Recognition of a Lactobacillus FeS cluster biogenesis domain-containing protein by an antibody Fv

The surface that the antibody covered on this Lactobacillus FeS cluster biogenesis domain-containing protein was largely polar. Two loops, each bearing an aspartate, offered small side chains and exposed backbone, while nearby strands and helices added hydrophobic patches and scattered charges.

Target sequence: MTDLKTISINVKDEAKAIIAKHVKPGQVVLLTLDDGSNKYSTQGGTCTIGADFQLVVVDKQDPAYDIVLENNAGFEMYTSSDEMAFLTDGLVLNARNALISLSDNSGIIDGAVSVNEYHPHALTAEEMKAGKTC

Starting design: VH: QVQLVQSGAEVKKPGSSVKVSCKASGYTFTDYDISWVRQAPGQGLEYLGIIKSEYGATNYNEKFKGRVTITADKSTSTAYMELSSLRSEDTAVYYCARSSSGLDPEEWGMSVWGQGTMVTVSS VL: DVVMTQSPLSLPVTLGQPASISCRSSQSLLEFPDNSNLYWFQQRPGQSPRRLIYEASNRSSGVPDRFSGSGSGTDFTLKISRVEAEDVGVYYCMQLEFRPPTFGQGTKLEIK

Co-folded model of the target and the binder:
Amino acid sequence: MTDLKTISINVKDEAKAIIAKHVKPGQVVLLTLDDGSNKYSTQGGTCTIGADFQLVVVDKQDPAYDIVLENNAGFEMYTSSDEMAFLTDGLVLNARNALISLSDNSGIIDGAVSVNEYHPHALTAEEMKAGKTC
Amino acid sequence: QVQLVQSGAEVKKPGSSVKVSCKASGYTFTDYDISWVRQAPGQGLEYLGIIKSEYGATNYNEKFKGRVTITADKSTSTAYMELSSLRSEDTAVYYCARSSSGLDPEEWGMSVWGQGTMVTVSS
Amino acid sequence: DVVMTQSPLSLPVTLGQPASISCRSSQSLLEFPDNSNLYWFQQRPGQSPRRLIYEASNRSSGVPDRFSGSGSGTDFTLKISRVEAEDVGVYYCMQLEFRPPTFGQGTKLEIK
Repeated sequence: MTDLKTISINVKDEAKAIIAKHVKPGQVVLLTLDDGSNKYSTQGGTCTIGADFQLVVVDKQDPAYDIVLENNAGFEMYTSSDEMAFLTDGLVLNARNALISLSDNSGIIDGAVSVNEYHPHALTAEEMKAGKTC
Repeated sequence: QVQLVQSGAEVKKPGSSVKVSCKASGYTFTDYDISWVRQAPGQGLEYLGIIKSEYGATNYNEKFKGRVTITADKSTSTAYMELSSLRSEDTAVYYCARSSSGLDPEEWGMSVWGQGTMVTVSS
Repeated sequence: DVVMTQSPLSLPVTLGQPASISCRSSQSLLEFPDNSNLYWFQQRPGQSPRRLIYEASNRSSGVPDRFSGSGSGTDFTLKISRVEAEDVGVYYCMQLEFRPPTFGQGTKLEIK
């Protein structure tokens, strides 16, 4: 077994409480771009400017997300090198007024990170197109 | 004994470029970010940008975007800041600082600083 | 950019007396005091900055307990309970919540 790369993320108590409402025992949390670049995205097409993120709750680890997010909240968390292209160190998930923010050592990256409970269902092209526009 | 050791003072002409190095020791270079901050003579501190040593991701202060380039060499544990199209207003001491690690909040927020590099821009 | 405004900019203090430095941000940093991304630095004459306080109120290792930070939202304070000669220098606050990170103008502490 090769060692997975590990990055730290500090999950503040307020964010932990929000995320925990969505996570059942054995489930995994993925930090993903929400820009149309992956199957978890709620946006389609190429109109994304700057990085948008979401937390995706899945039943099992996705091999495409092979960077371990070591955290202080007890979640099993992962991300990928695609996300790390937009992130420096000092990752923090915080919350204010029930709105999750993601920040790094350069400040807030995304002030409105959603939590998405992923249901593996193939969307039709029409469903994806209708759900996402600039 | 965590240390950041910067390259020596530079005197440059307007319109040229300068590249300042910051060599890290006493810790695992790829586990931390390197930020760059400058201080003009008699003035306060101004943030330039940051690099994540492991992945090369950068973020720049928009004031300097297009003129500043921050890079890292993992094999030598060294970060670099290059500022192009130099003007007299760029005369300053340039600092590197190690930013945030993992879950230890004491290591957040530029906890370790280099000794500074004086860059003088004059005709 | 978030503007960090320090007062006073010059602070002459009698040795052994308390000192207080104010830092105000142009935007609220956080509604929860323990989550404020506000930092305090000391720059002694001829030296690099040294971090004193992280997250508004936590002292860095090796910082004397006469230094304390407090505040939330837009108003933050650094206090020195008894100024010593080694405390001479310039003090900066910095916010790290909004891009780009920004510093206050600095407060020069002098012994009068």

All structures and outcomes described here were predicted by computer, and none was measured. Antibody residues are marked HC (heavy chain) or LC (light chain) and numbered sequentially along each chain; unmarked residues belong to the target. Each variant was made from the incumbent, the best design so far, and compared with it.

1. HC Gly102Arg put a long, charged side chain into CDR-H3, where the glycine had only grazed target Ser8. The variant ranked worse. It could not be placed reliably on the target, so no contacts explained the loss, though the loop may have needed glycine's small size or flexibility.

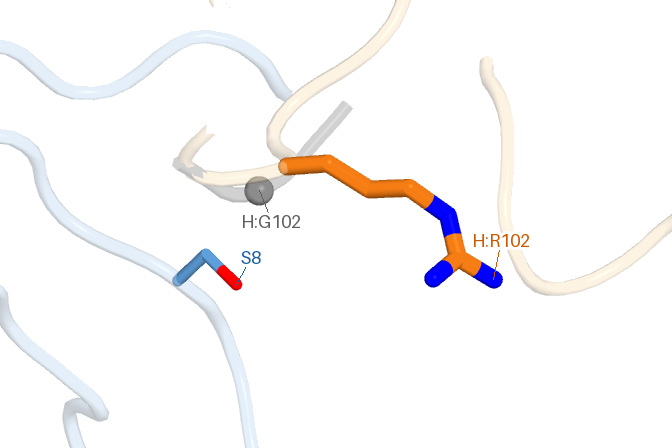
HC Gly102Arg near target Ser8, with the old residue in gray, the new one in orange and the target in blue. Here and below, any dashes link polar atoms that lie close in one sampled model; the description keeps to bonds found in a majority of the models.

2. LC Arg99Leu replaced a CDR-L3 arginine that formed a salt bridge with target Asp104, hydrogen-bonded to Ser106 and lay against Ser106, Gly107 and Ile109. Predicted affinity decreased, and the model found no dependable binding arrangement. Leucine could supply hydrocarbon surface but neither polar interaction, which probably accounted for the drop.

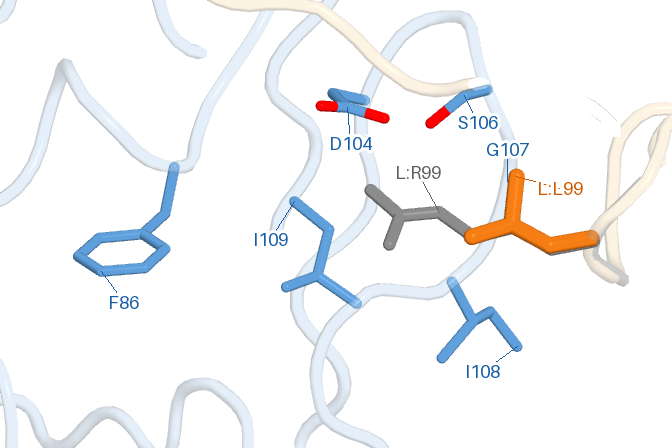
LC Arg99Leu, laid onto the incumbent's pose, with target Asp104, Ser106, Gly107 and Ile109.

3. LC Arg99Asn exchanged the same partner of Asp104 and Ser106 for a short, neutral amide. This variant ranked worse, and its position on the target was uncertain. Polarity alone was apparently no substitute for arginine's reach and charge.

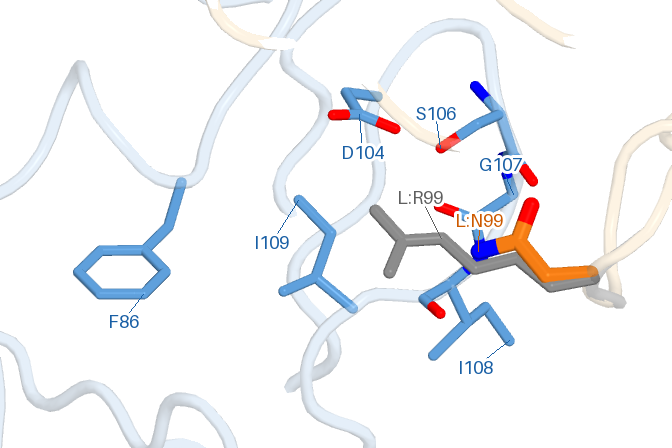
LC Arg99Asn, superimposed on the incumbent's pose, beside target Asp104, Ser106, Gly107 and Ile109.

4. HC Asp33Ser altered a CDR-H1 residue that hydrogen-bonded to target Thr88, Asn105 and the backbone of Asp89. The aspartate also rested against Thr88 and Asp89, close to the latter's negative charge. The swap lowered predicted affinity and gave no trustworthy complex. Serine removed the like-charge pairing but was perhaps too short to maintain the hydrogen bonds.

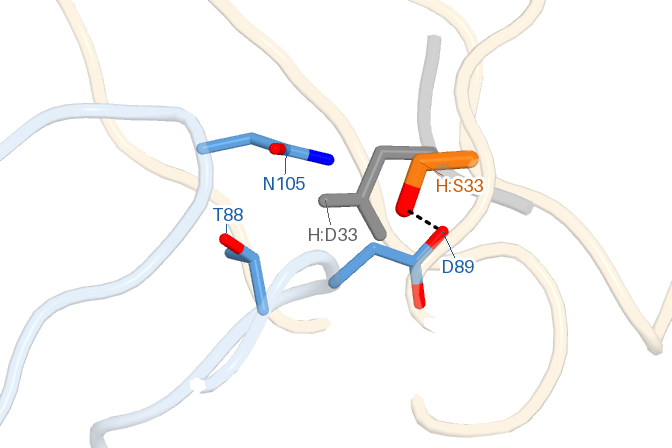
HC Asp33Ser with target Thr88, Asp89 and Asn105.

5. HC Asp33His offered an imidazole ring to Thr88, Asp89 and Asn105 in place of the carboxylate. It ranked worse, with the binding geometry unresolved. Histidine can form hydrogen bonds, but its bulk and bonding directions may have fitted these partners poorly.

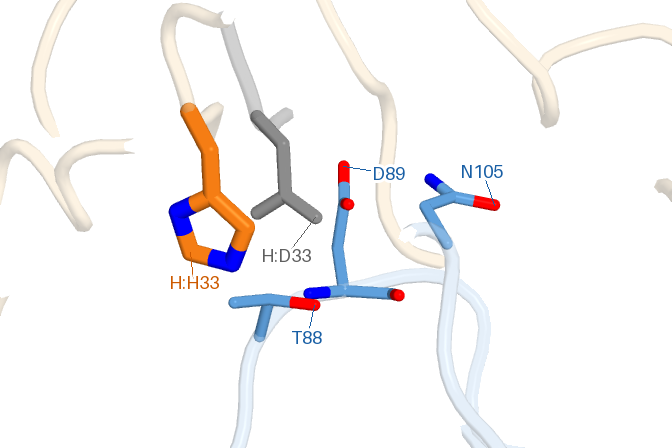
HC Asp33His beside target Thr88, Asp89 and Asn105.

6. HC Asp33Ala cut the same hydrogen-bonding side chain back to a methyl group. Predicted affinity decreased, and no reliable placement emerged. Since alanine was unlikely to clash, the result suggested that the aspartate's contacts outweighed any repulsion from Asp89.

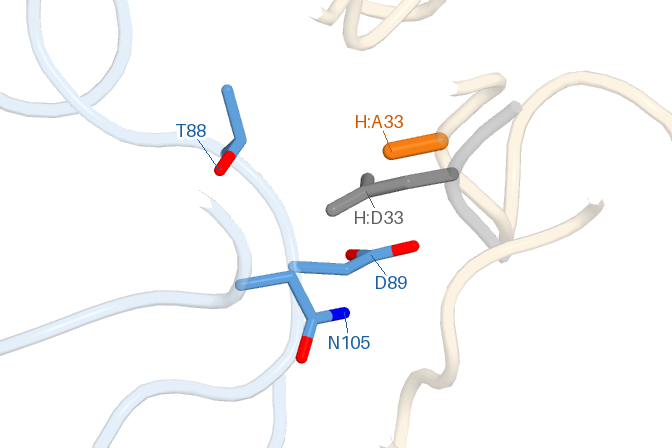
HC Asp33Ala facing target Thr88, Asp89 and Asn105.

7. HC Asp33Tyr set a large phenol where the aspartate had met Thr88, Asp89 and Asn105. The variant ranked worse and lacked a credible pose. With both small and large replacements disfavored, this position appeared to suit a compact hydrogen-bond acceptor.

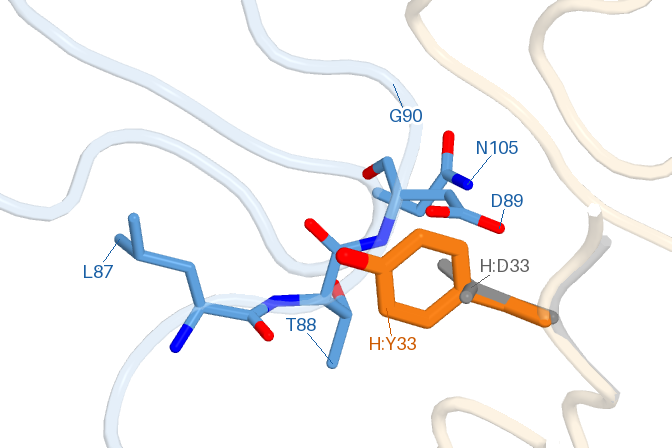
HC Asp33Tyr, laid onto the incumbent's pose, among target Leu87, Thr88, Asp89, Gly90 and Asn105.

8. HC Asp31Thr removed a CDR-H1 charge that made only glancing contact with target Asp89. The ranking was essentially unchanged. Threonine remained just as peripheral, which probably explained the tolerance, and a new contact between LC Asn35 and target Lys12 brought no evident benefit. The starting design remained the incumbent.

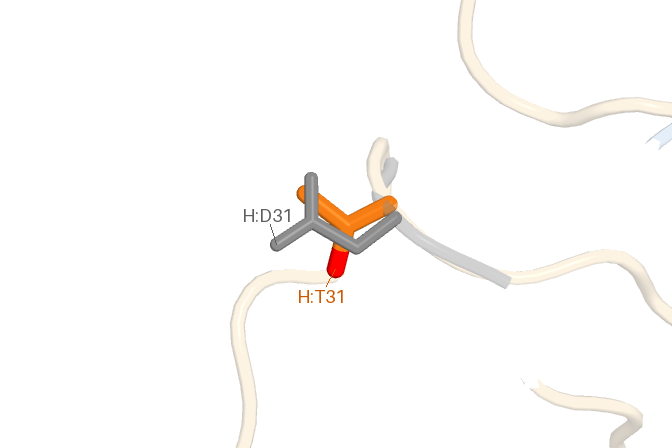
HC Asp31Thr, with no target residue close enough to be drawn.

9. HC Lys52Glu reversed the charge of a CDR-H2 lysine that formed a salt bridge with target Asp89 and lay along Met84, Thr88 and Asp89. A decrease in predicted affinity followed, and the complex could not be modelled with confidence. A likely cause was repulsion between the new carboxylate and Asp89, which already had HC Asp33 nearby.

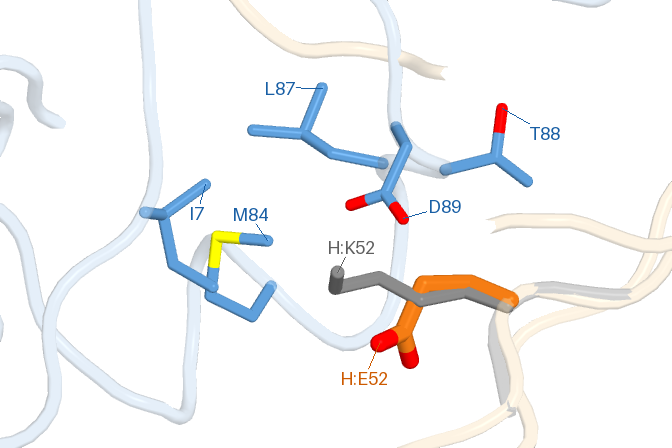
HC Lys52Glu, superimposed on the incumbent's pose, with target Met84, Leu87, Thr88 and Asp89.

10. HC Trp108Arg replaced a CDR-H3 indole that leaned on target Asn10. The variant ranked far better and became the incumbent. The arginine hydrogen-bonded to Asn105 and to the backbones of Gly90 and Asp104, and it pressed against Val92. Elsewhere, the backbone of HC Ser101 gained a hydrogen bond to Ser8, while HC Asp33 lost its bond to Thr88. The large gain plausibly arose because the guanidinium group, a good partner for backbone carbonyls, bridged both target loops.

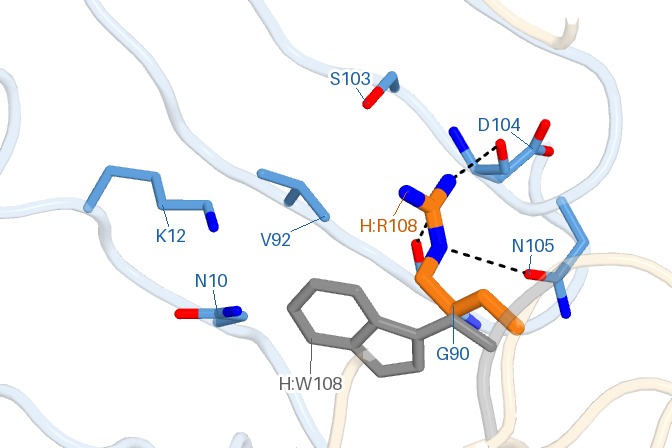
HC Trp108Arg with target Asn10, Gly90, Val92, Asp104 and Asn105.

11. HC Ile50Gln, made with HC Arg108 in place, introduced an amide where a CDR-H2 isoleucine sat against target Thr88 and Asn105. Predicted affinity decreased. Glutamine hydrogen-bonded to Thr88 and touched Asn105 and Ser106, HC Asp33 gained hydrogen bonds to Thr88 and Asp89, and LC Leu96 reached Asn105, although LC Arg99 lost contact with Ile109. The added bonds may not have repaid the cost of stripping water from an amide and giving up hydrophobic packing.

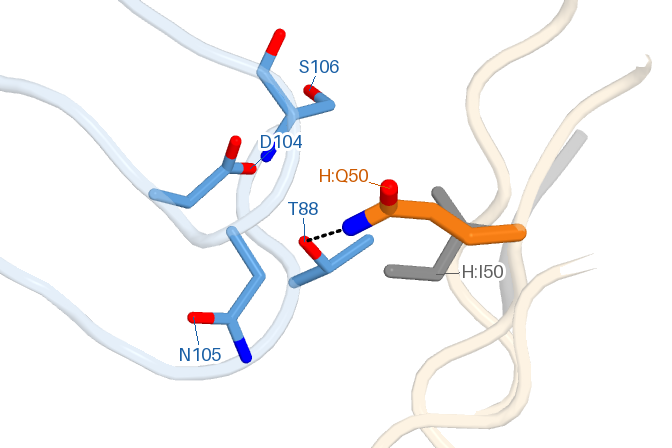
HC Ile50Gln beside target Thr88, Asp104, Asn105 and Ser106.

12. HC Lys52Asn shortened and neutralized the side chain that had paired with Asp89 and touched Met84 and Thr88. This variant ranked better, and the swap was carried forward with HC Arg108. Asparagine hydrogen-bonded to the backbone of Leu87 and stayed against Thr88, while HC Ala57 gained contact with Phe86. The hydrogen bonds from HC Ser101 to Ser8 and from HC Arg108 to Asn105 disappeared. The salt bridge thus seemed dispensable: a compact amide could engage the backbone without bringing glutamate's negative charge.

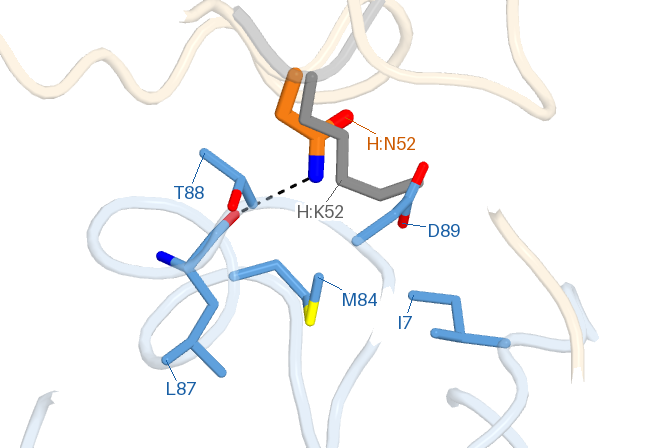
HC Lys52Asn among target Met84, Leu87, Thr88 and Asp89.

13. HC Ser100Gly removed the side chain of a CDR-H3 residue whose backbone hydrogen-bonded to target Asn105 and to the backbone of Gly90. Predicted affinity increased, making this variant the incumbent. Glycine kept those bonds. HC Arg108 settled against Gly90 and regained its bond to Asn105, and the backbone of HC Gly102 bonded to Asn10. Extra room or flexibility probably let the neighboring residues fit more closely.

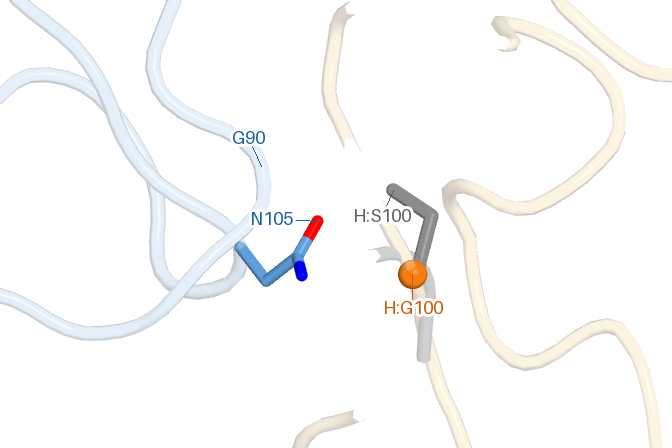
HC Ser100Gly with target Gly90 and Asn105.

14. HC Glu54Leu placed a hydrophobic side chain where a CDR-H2 glutamate formed a salt bridge with target Lys5. The variant ranked about level with the incumbent, which was retained. Leucine made no persistent contact with the target, so the salt bridge had apparently contributed little, as is common for ion pairs exposed to water.

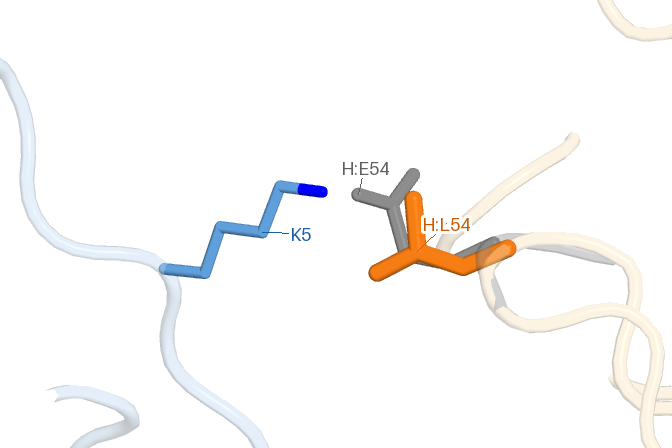
HC Glu54Leu near target Lys5.

The best design combined HC Trp108Arg, HC Lys52Asn and HC Ser100Gly. It ranked far better than the start, and its interface was predicted with confidence.

Final design: VH: QVQLVQSGAEVKKPGSSVKVSCKASGYTFTDYDISWVRQAPGQGLEYLGIINSEYGATNYNEKFKGRVTITADKSTSTAYMELSSLRSEDTAVYYCARSGSGLDPEERGMSVWGQGTMVTVSS VL: DVVMTQSPLSLPVTLGQPASISCRSSQSLLEFPDNSNLYWFQQRPGQSPRRLIYEASNRSSGVPDRFSGSGSGTDFTLKISRVEAEDVGVYYCMQLEFRPPTFGQGTKLEIK

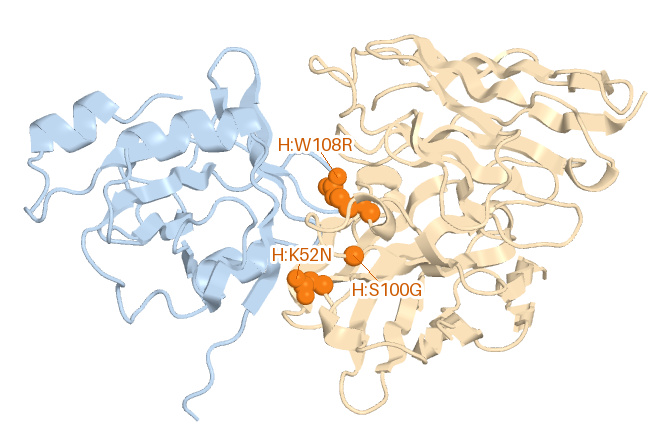
The final complex, with the target in pale blue, the antibody in pale orange and the side chains that differ from the start as orange spheres.

The predictions favored a binder that hydrogen-bonded to the target loops around Asp89 and Asp104, especially to their backbone. Arginine at HC position 108 spanned both loops and gave the largest gain. It was best accompanied by glycine at HC 100, asparagine at HC 52, aspartate at HC 33 and an arginine at LC 99 to pair with Asp104. Hydrophobic isoleucine was preferred to glutamine at HC 50. HC Tyr55 and HC Leu103 supplied further packing, though neither was varied.

The changes to avoid, by these predictions, were a negative charge at HC 52, a bulky cation at HC 102, and the loss of HC Asp33 or LC Arg99. HC positions 31 and 54 each tolerated the swap tried. On this surface, the fit of a polar group appeared to matter more than simply adding hydrogen bonds or keeping every salt bridge.